# Fitting a helical minibinder to a charged sheet

An exposed β-sheet poses an awkward chemical problem. At this site on the helix-destabilizing protein from Sphingopyxis, lysines and arginines lie among an aspartate, aromatic rings and glycines, so a partner has to cover nonpolar surface while accommodating charges of both signs.

Target sequence: MKQKADFIITGRIGKIDAKEKVAHIDVATKYPYKDKDDNWKDRTVWNRVTLFKKQHERVTEIGVGDLVTFEGRVGQSSYERNGVRHYNVDLTVNDFTIERRKGEQATTTNDTPPAEDDDHVPF

Starting minibinder, 87 residues: GPPLRRLSQRQLNNLADAFRDMSNYQNLALDAGDGELAERYREKARRSFARYARLHRRYLGSEPPPYDENDLKKAEDNFWEVLVRYQ

Modelled complex:
């Protein structure tokens, strides 16, 4: 069995911090839960994902408000400050898919057929 | 009609940081249940929302919806409208 430390996050992009060779993206994911009064509510969990190399080059494909699925690998890094060690979860993106652009609504698709070419008679 | 002005990327980031912090502290409070730890997280969430509200007033000249720790929907809807509309 191959070893794995993977993540999948689908959520709305709340922040894009794109630098020359790296981009950090804050992603908000809504989870339904029932409160103590048995009413459905949402909780929103924020995660930060990181794009390098090929995925960094694609950062211009996405914007704040877009619904995007990121998948990649989980790691951990740490640093020491004032004698205290701090840990970060590193979520490095291998690929992403835009699920919905900001302002778009989900549709039930009856796809419109492609436009006809000149060699085809429509009917 | 739609707003004519835009917020800078820094202003949008500052709003997003404050709202993210409030949201994450609220989640920690829910997970902690009842007690002193949960109340400490609720206080941090309230402080983070207060920062969001100050920025909202400064940048947009209006109050956000009131903070309701039992139902964040109105505040969250406003947050996304601001981030999408004013960019």
């Amino acid at each position: 069995m191959k070893q794995k430390a993977d993540f999948i996050i689908t959520g709305r992009i709340g922040k894009i911090d794109a630098k020359e060779k790296v981009a950090h993206i804050d992603v908000a994911t809504k989870y339904p839960y029932k409160d103590k009064d048995d009413n459905w509510k949402d909780r929103t969990v924020w995660n930060r994902v990181t794009l390098f190399k090929k995925q960094h080059e694609r950062v211009t494909e996405i914007g704040v408000g877009d619904l995007v699925t990121f998948e990649g690998r989980v790691g951990q890094s740490s640093y020491e400050r004032n004698g205290v060690r701090h840990y970060n979860v590193d979520l490095t993106v291998n690929d992403f898919t835009i699920e919905r652009r900001k302002g778009e609504q989900a549709t039930t698709t009856n796809d419109t057929p492609p436009a006809e070419d000149d060699d085809h008679v429509p009917f | 009609g739609p707003p004519l002005r835009r917020l800078s990327q820094r202003q949008l980031n500052n709003l997003a940081d404050a709202f993210r912090d409030m949201s994450n502290y609220q989640n920690l409070a829910l997970d902690a249940g009842d007690g002193e730890l949960a109340e400490r997280y609720r206080e941090k969430a309230r402080r983070s929302f207060a920062r969001y509200a100050r920025l909202h007033r400064r940048y947009l000249g209006s109050e956000p919806p009131p903070y309701d720790e039992n139902d964040l929907k109105k505040a969250e809807d406003n947050f996304w409208e601001v981030l999408v509309r004013y960019q």

All structures and outcomes here were computed, and none was confirmed by experiment.

In the starting model, binder helix 1 made salt bridges from Asp17, Arg20 and Asp31 to target Lys15, Asp26 and Arg43, respectively. On helix 3, Trp80 lay across target Arg12, Ile13, Gly14, Ala28, Trp46 and Gly65, and the binder's C-terminus reached target Val64 and Lys102. A script chose the substitutions, making each variant from the current lead, initially the starting design.

## The two helices around target Trp46

The first variant combined S23V, L30M and E76R, and it was predicted to bind far more loosely than the starting design. On helix 1, Val23 replaced serine's hydrogen bond to the target Thr44 backbone with nonpolar contact, and Met30 kept target Tyr33 but lost Arg43. On helix 3, Arg76 traded a hydrogen bond with target Thr44 for a salt bridge to Asp42. No single substitution could be blamed.

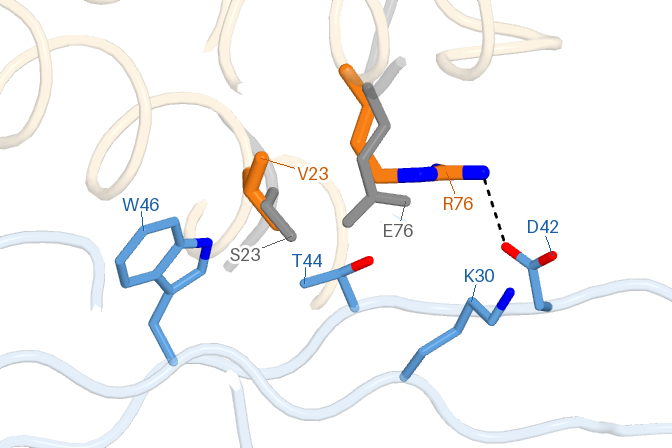
S23V and E76R near target Asp42, Thr44 and Trp46, with old side chains gray, new ones orange and target residues blue. These views use one predicted model apiece and draw its polar contacts as dashes; the discussion ignores those that don't recur across predictions.

The L83F variant's predicted affinity fell sharply. Leu83, on helix 3, had rested against target Gly14 and Val64, whereas phenylalanine met only Val64. Binder Trp80 also lost target Trp46, and binder Gln87 lost its hydrogen bond to the Val64 backbone. The larger, stiffer ring may have unseated this end of the helix.

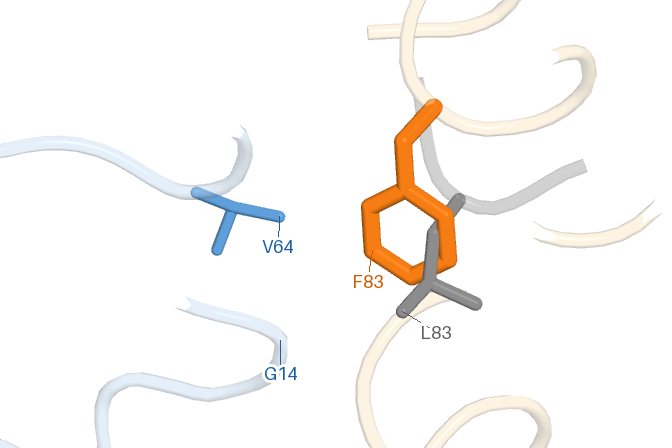
L83F beside target Gly14 and Val64.

As for F19M, the binder ended up binding better in the model and became the current lead. Phe19, on helix 1, had made no persistent target contact, while methionine reached target Trp46. Its flexible thioether plausibly suited the indole ring. The gain came even though binder Ser23, Trp80 and Leu83 each gave up an interaction.

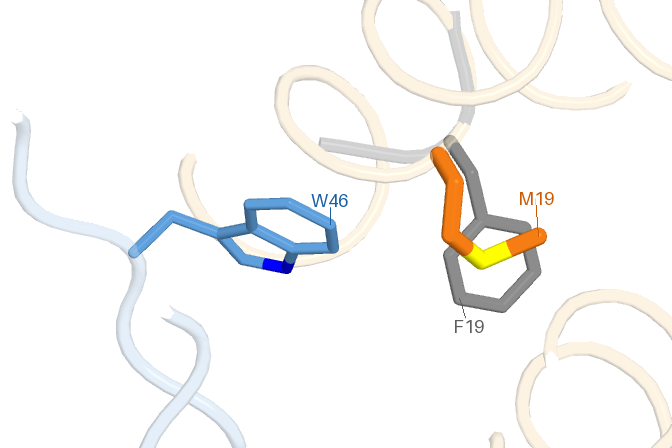
F19M beside target Trp46, with the old binder laid onto the new pose.

The calculation for A16L gave much weaker binding. Ala16, on helix 1, had only grazed target Gly14, Lys15 and Trp46. Leucine pressed against Lys15, Asp26 and Trp46, and the salt bridge from binder Asp17 to target Lys15 disappeared. The alanine probably left room that these charged target side chains needed.

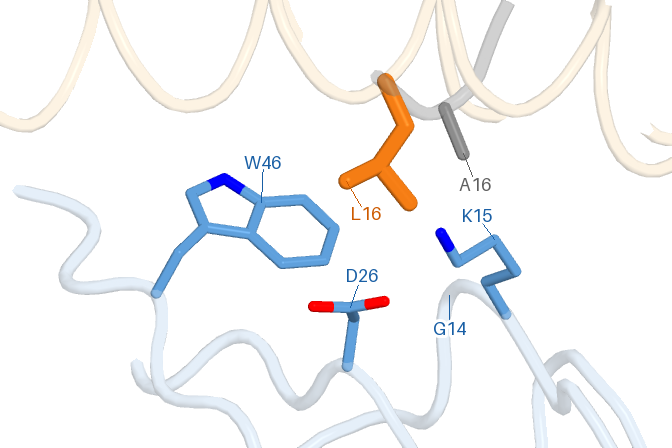
A16L among target Gly14, Lys15, Asp26 and Trp46.

## The Thr44 strand and the neighbouring sheet

Next came N24D, L28K and N70G together, giving a tighter predicted binder that became the current lead. On helix 1, Asp24 lost asparagine's hydrogen bond to the target Trp46 backbone, and position 28 stayed clear of the target. Loop residue 70 kept its backbone hydrogen bond to target Lys41, while distant binder Gln87 gained contact with target Val64 and Lys102. The local contacts did not explain the improvement.

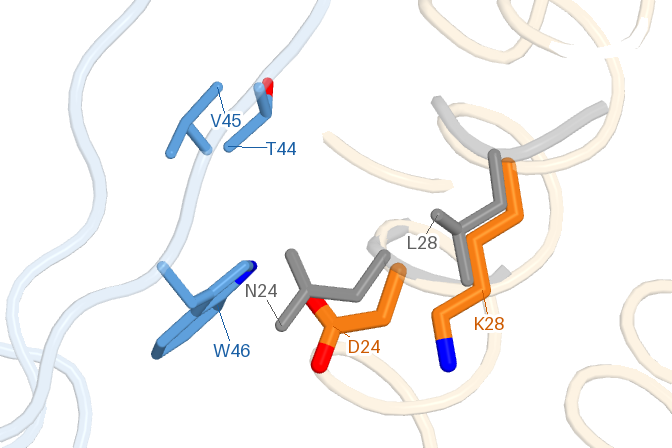
N24D and L28K, shown with target Thr44, Val45 and Trp46.

The E76D variant's modelled affinity was maintained, and the current lead stood. Shortening this helix 3 side chain removed its hydrogen bond to target Thr44, and binder Gly70 lost its bond to target Lys41. Apparently neither contributed much, as is common where water can replace a partner.

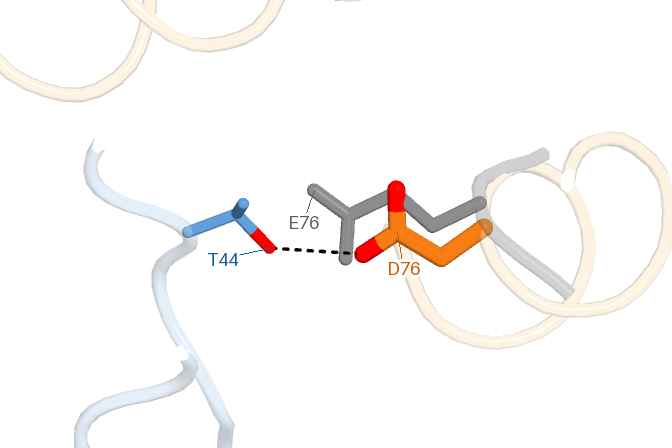
E76D beside target Thr44, with the old binder superimposed on the new pose.

With N27W, W80Q and L83I, the binder ended up far worse in predicted binding. In the current lead, Asn27 on helix 1 touched target Arg43 and hydrogen-bonded to the Thr44 backbone, while on helix 3 Trp80 covered the patch around target Gly14 and Leu83 made glancing contacts. The variant could not be placed reliably, so its contacts and the cause of the loss remained uncertain.

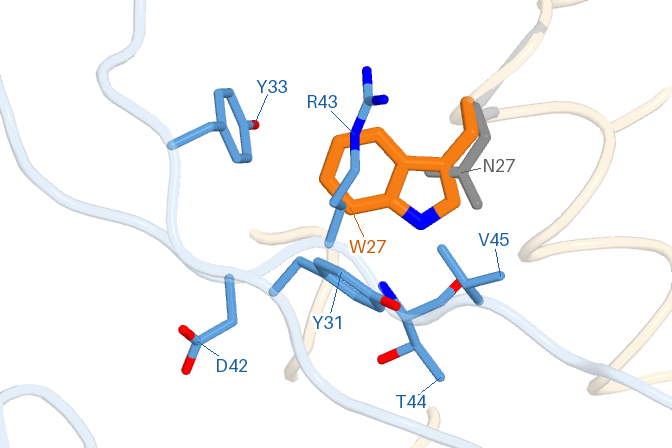
N27W near target Tyr33, Arg43 and Thr44, with the variant laid onto the earlier design's pose.

Computed binding for L30I, D77S and W80N was weaker. Binder Ile30 preserved leucine's contacts with target Tyr33 and Arg43, and Ser77, at a previously unengaged helix 3 position, brushed target Phe123. Binder Asn80 also met Phe123 but abandoned the whole patch that tryptophan had covered. Losing a broad ring over small residues was the likeliest cause, although it was not tested alone.

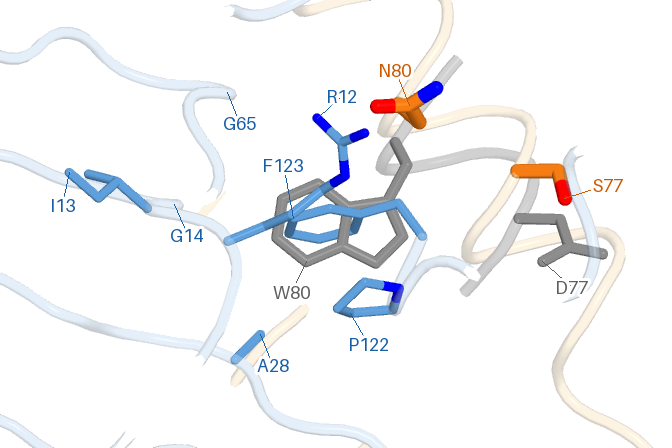
W80N and D77S with target Arg12, Ile13, Gly14, Ala28, Gly65 and Phe123.

S23K was evaluated next, and the result was a looser predicted binder than the current lead. Binder Ser23 had sat just within reach of target Thr44 and Trp46. Lysine lay against Thr44, and binder Gly70 lost its bond to target Lys41. A long cation may have been unwelcome along this already basic strand.

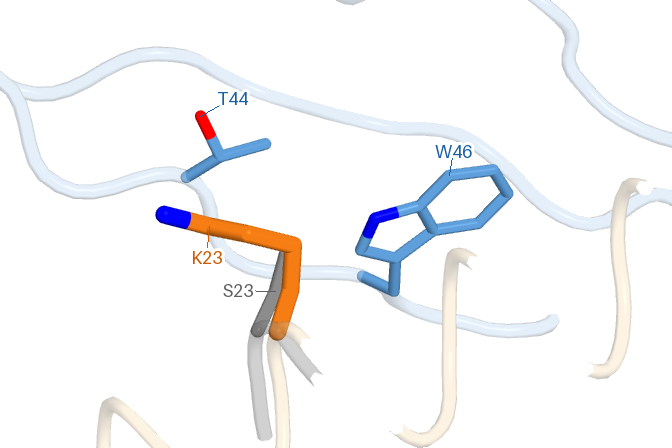
S23K beside target Thr44 and Trp46.

The F79M variant's expected affinity held steady, and the substitution was not kept. Phe79, on helix 3, had contacted target Gly14 and Trp46, whereas methionine found no lasting partner. Binder Met19 and Trp80 both picked up contact with Trp46, perhaps compensating for the missing ring.

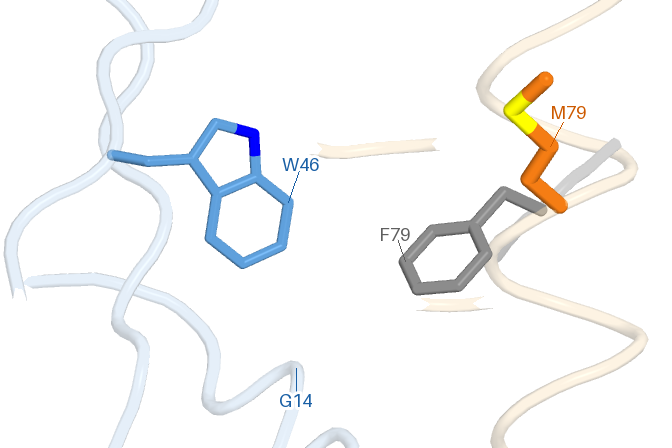
F79M with target Gly14 and Trp46.

## The target loops at Val64 and Lys102

As for S23N, D71N and Q87S, the binder was predicted to bind better, and all three passed into the current lead. Binder Asn23 made fuller contact than serine with target Thr44 and Trp46, hydrogen-bonding to the latter. Loop residue Asn71 let go of target Lys41. At the binder's C-terminus, Ser87 gave up glutamine's hold on target Val64 but hydrogen-bonded to Lys102 through both backbone and side chain, and binder Val84 reached target Gly103. Either set of new hydrogen bonds could have supplied the gain.

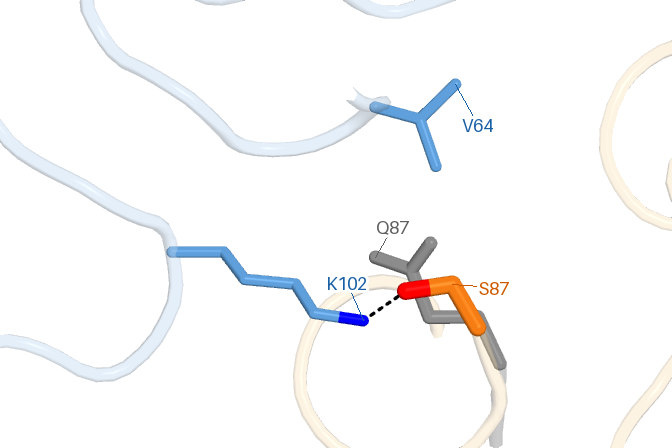
Q87S with target Val64 and Lys102.

For L12V, computed binding was essentially unaltered, so leucine stayed. Valine brought this previously unengaged helix 1 position against target Val64, and binder Ala16, Met19 and Phe79 gained contacts around target Gly14 and Trp46. The additional contacts brought no evident benefit.

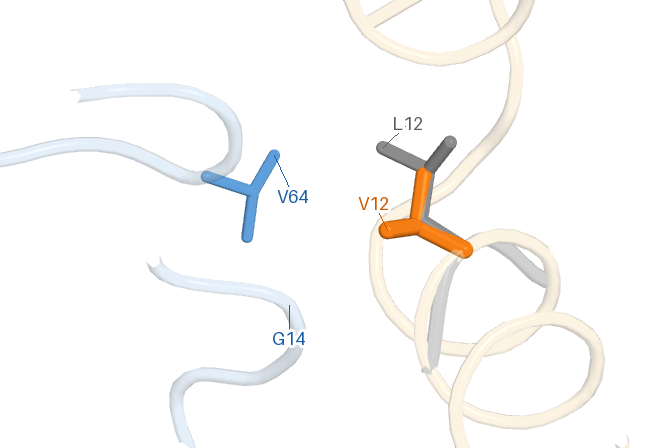
L12V with target Gly14 and Val64.

## Across the sheet from Lys15 to Thr44

When D17Y was evaluated, the model gave a looser binder than the current lead. On helix 1, tyrosine still touched target Lys15 but offered a hydrogen bond in place of aspartate's salt bridge. That charge pair seemed to be worth more than relief from the repulsion between binder Asp17 and target Asp26.

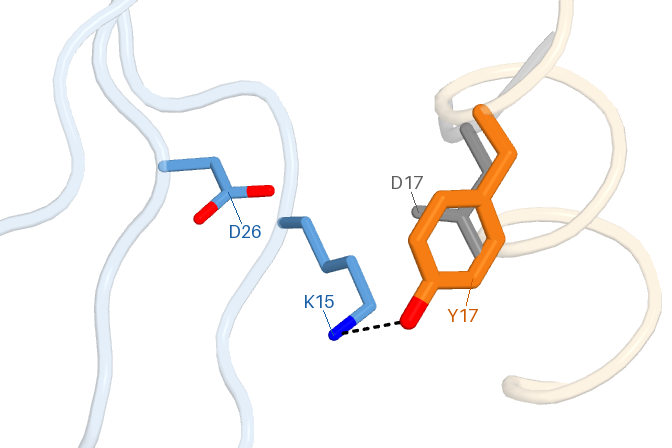
D17Y beside target Lys15 and Asp26.

The D24S variant's predicted affinity was about the same, and aspartate was retained. Binder Asp24 had only skimmed target Trp46, and serine made no stable contact, although binder Leu83 regained target Gly14. The negative charge at position 24 therefore looked dispensable.

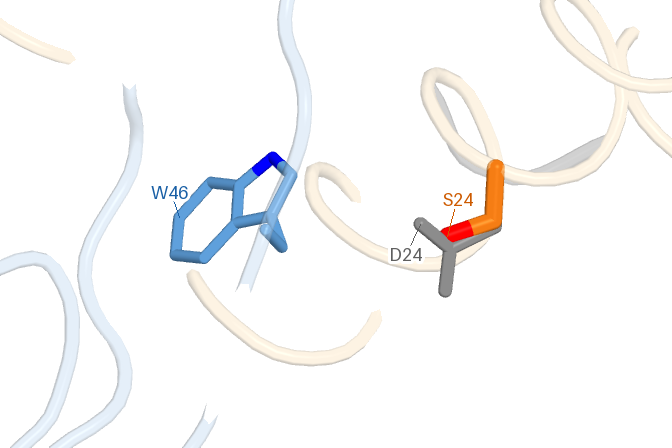
D24S near target Trp46.

With N13R, the modelled binder bound about as well as before, leaving the current lead in place. Both side chains leaned from helix 1 onto target Lys15. Arginine formed no salt bridge, and its length may have kept its charge clear of the lysine's.

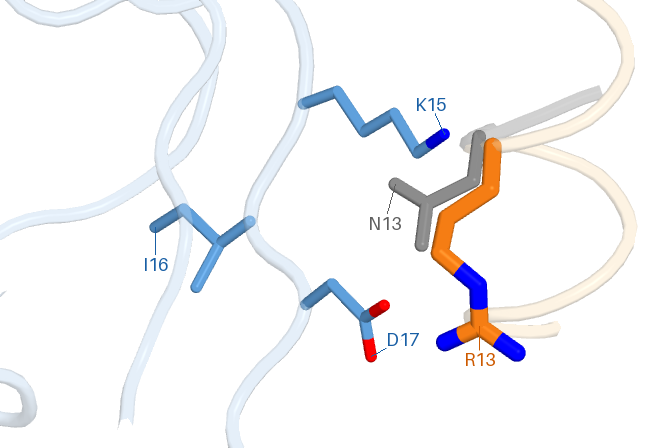
N13R with the target's Lys15, Ile16 and Asp17.

The calculation for A16K, D24W and L83W gave far weaker binding. Binder Lys16 reached further than alanine and paired with target Asp26, but the bridge from binder Asp17 to target Lys15 was lost. Binder Trp24 found no partner, while Trp83 kept target Val64 and added a hydrogen bond to the Gly14 backbone. Enlarging position 16 or 83 alone had already been costly, so crowding at either was plausible.

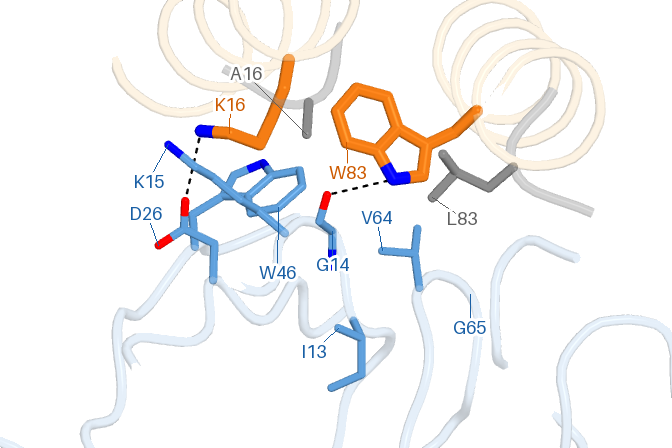
L83W and A16K among target Gly14, Lys15, Asp26, Trp46 and Val64.

E76F was then evaluated and was predicted to bind about as tightly as the current lead, which it did not replace. On helix 3, the ring exchanged glutamate's hydrogen bond to target Thr44 for nonpolar contact with Thr44 and Trp46. Binder Asn23 moved its hydrogen bond from Trp46 to the Thr44 backbone. Together with E76D, this suggested a tolerant position.

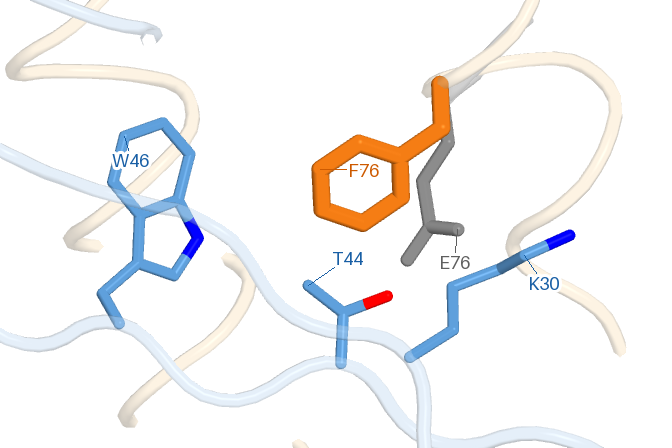
E76F near target Lys30, Thr44 and Trp46.

## The whole interface

The best design carried F19M, S23N, N24D, L28K, N70G, D71N and Q87S. It was predicted to bind far better than the starting design, with a confidently modelled interface.

Final sequence: GPPLRRLSQRQLNNLADAMRDMNDYQNKALDAGDGELAERYREKARRSFARYARLHRRYLGSEPPPYDEGNLKKAEDNFWEVLVRYS

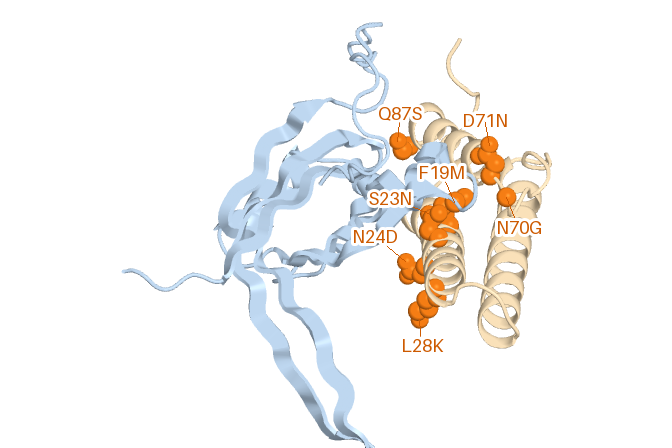
The final complex, with the target pale blue, the binder pale orange and side chains that differ from the start as orange spheres.

On binder helix 1, the predictions favored a small residue at 16, an acid at 17 for target Lys15, and methionine over phenylalanine at 19, near target Trp46. Neutral, hydrogen-bonding Asn23 also fitted, although it arrived with other substitutions. The best design kept binder Arg20 and Asp31 paired with target Asp26 and Arg43, binder Asn27 on the target Thr44 backbone, and binder Leu30 against target Tyr33, but none of these was varied alone.

On helix 3 and beyond, the favored designs had a broad aromatic ring at 80 over the target Gly14 patch and leucine at 83 beside target Val64. The best also placed binder Val84 and a small polar Ser87 against target Lys102. Binder positions 12, 13, 24, 76 and 79 tolerated the single substitutions tried. The predictions argued against added bulk at 16 or 83, lysine at 23, loss of the charge at 17 and, less directly, a smaller polar residue at 80, even when the replacement made new contacts of its own.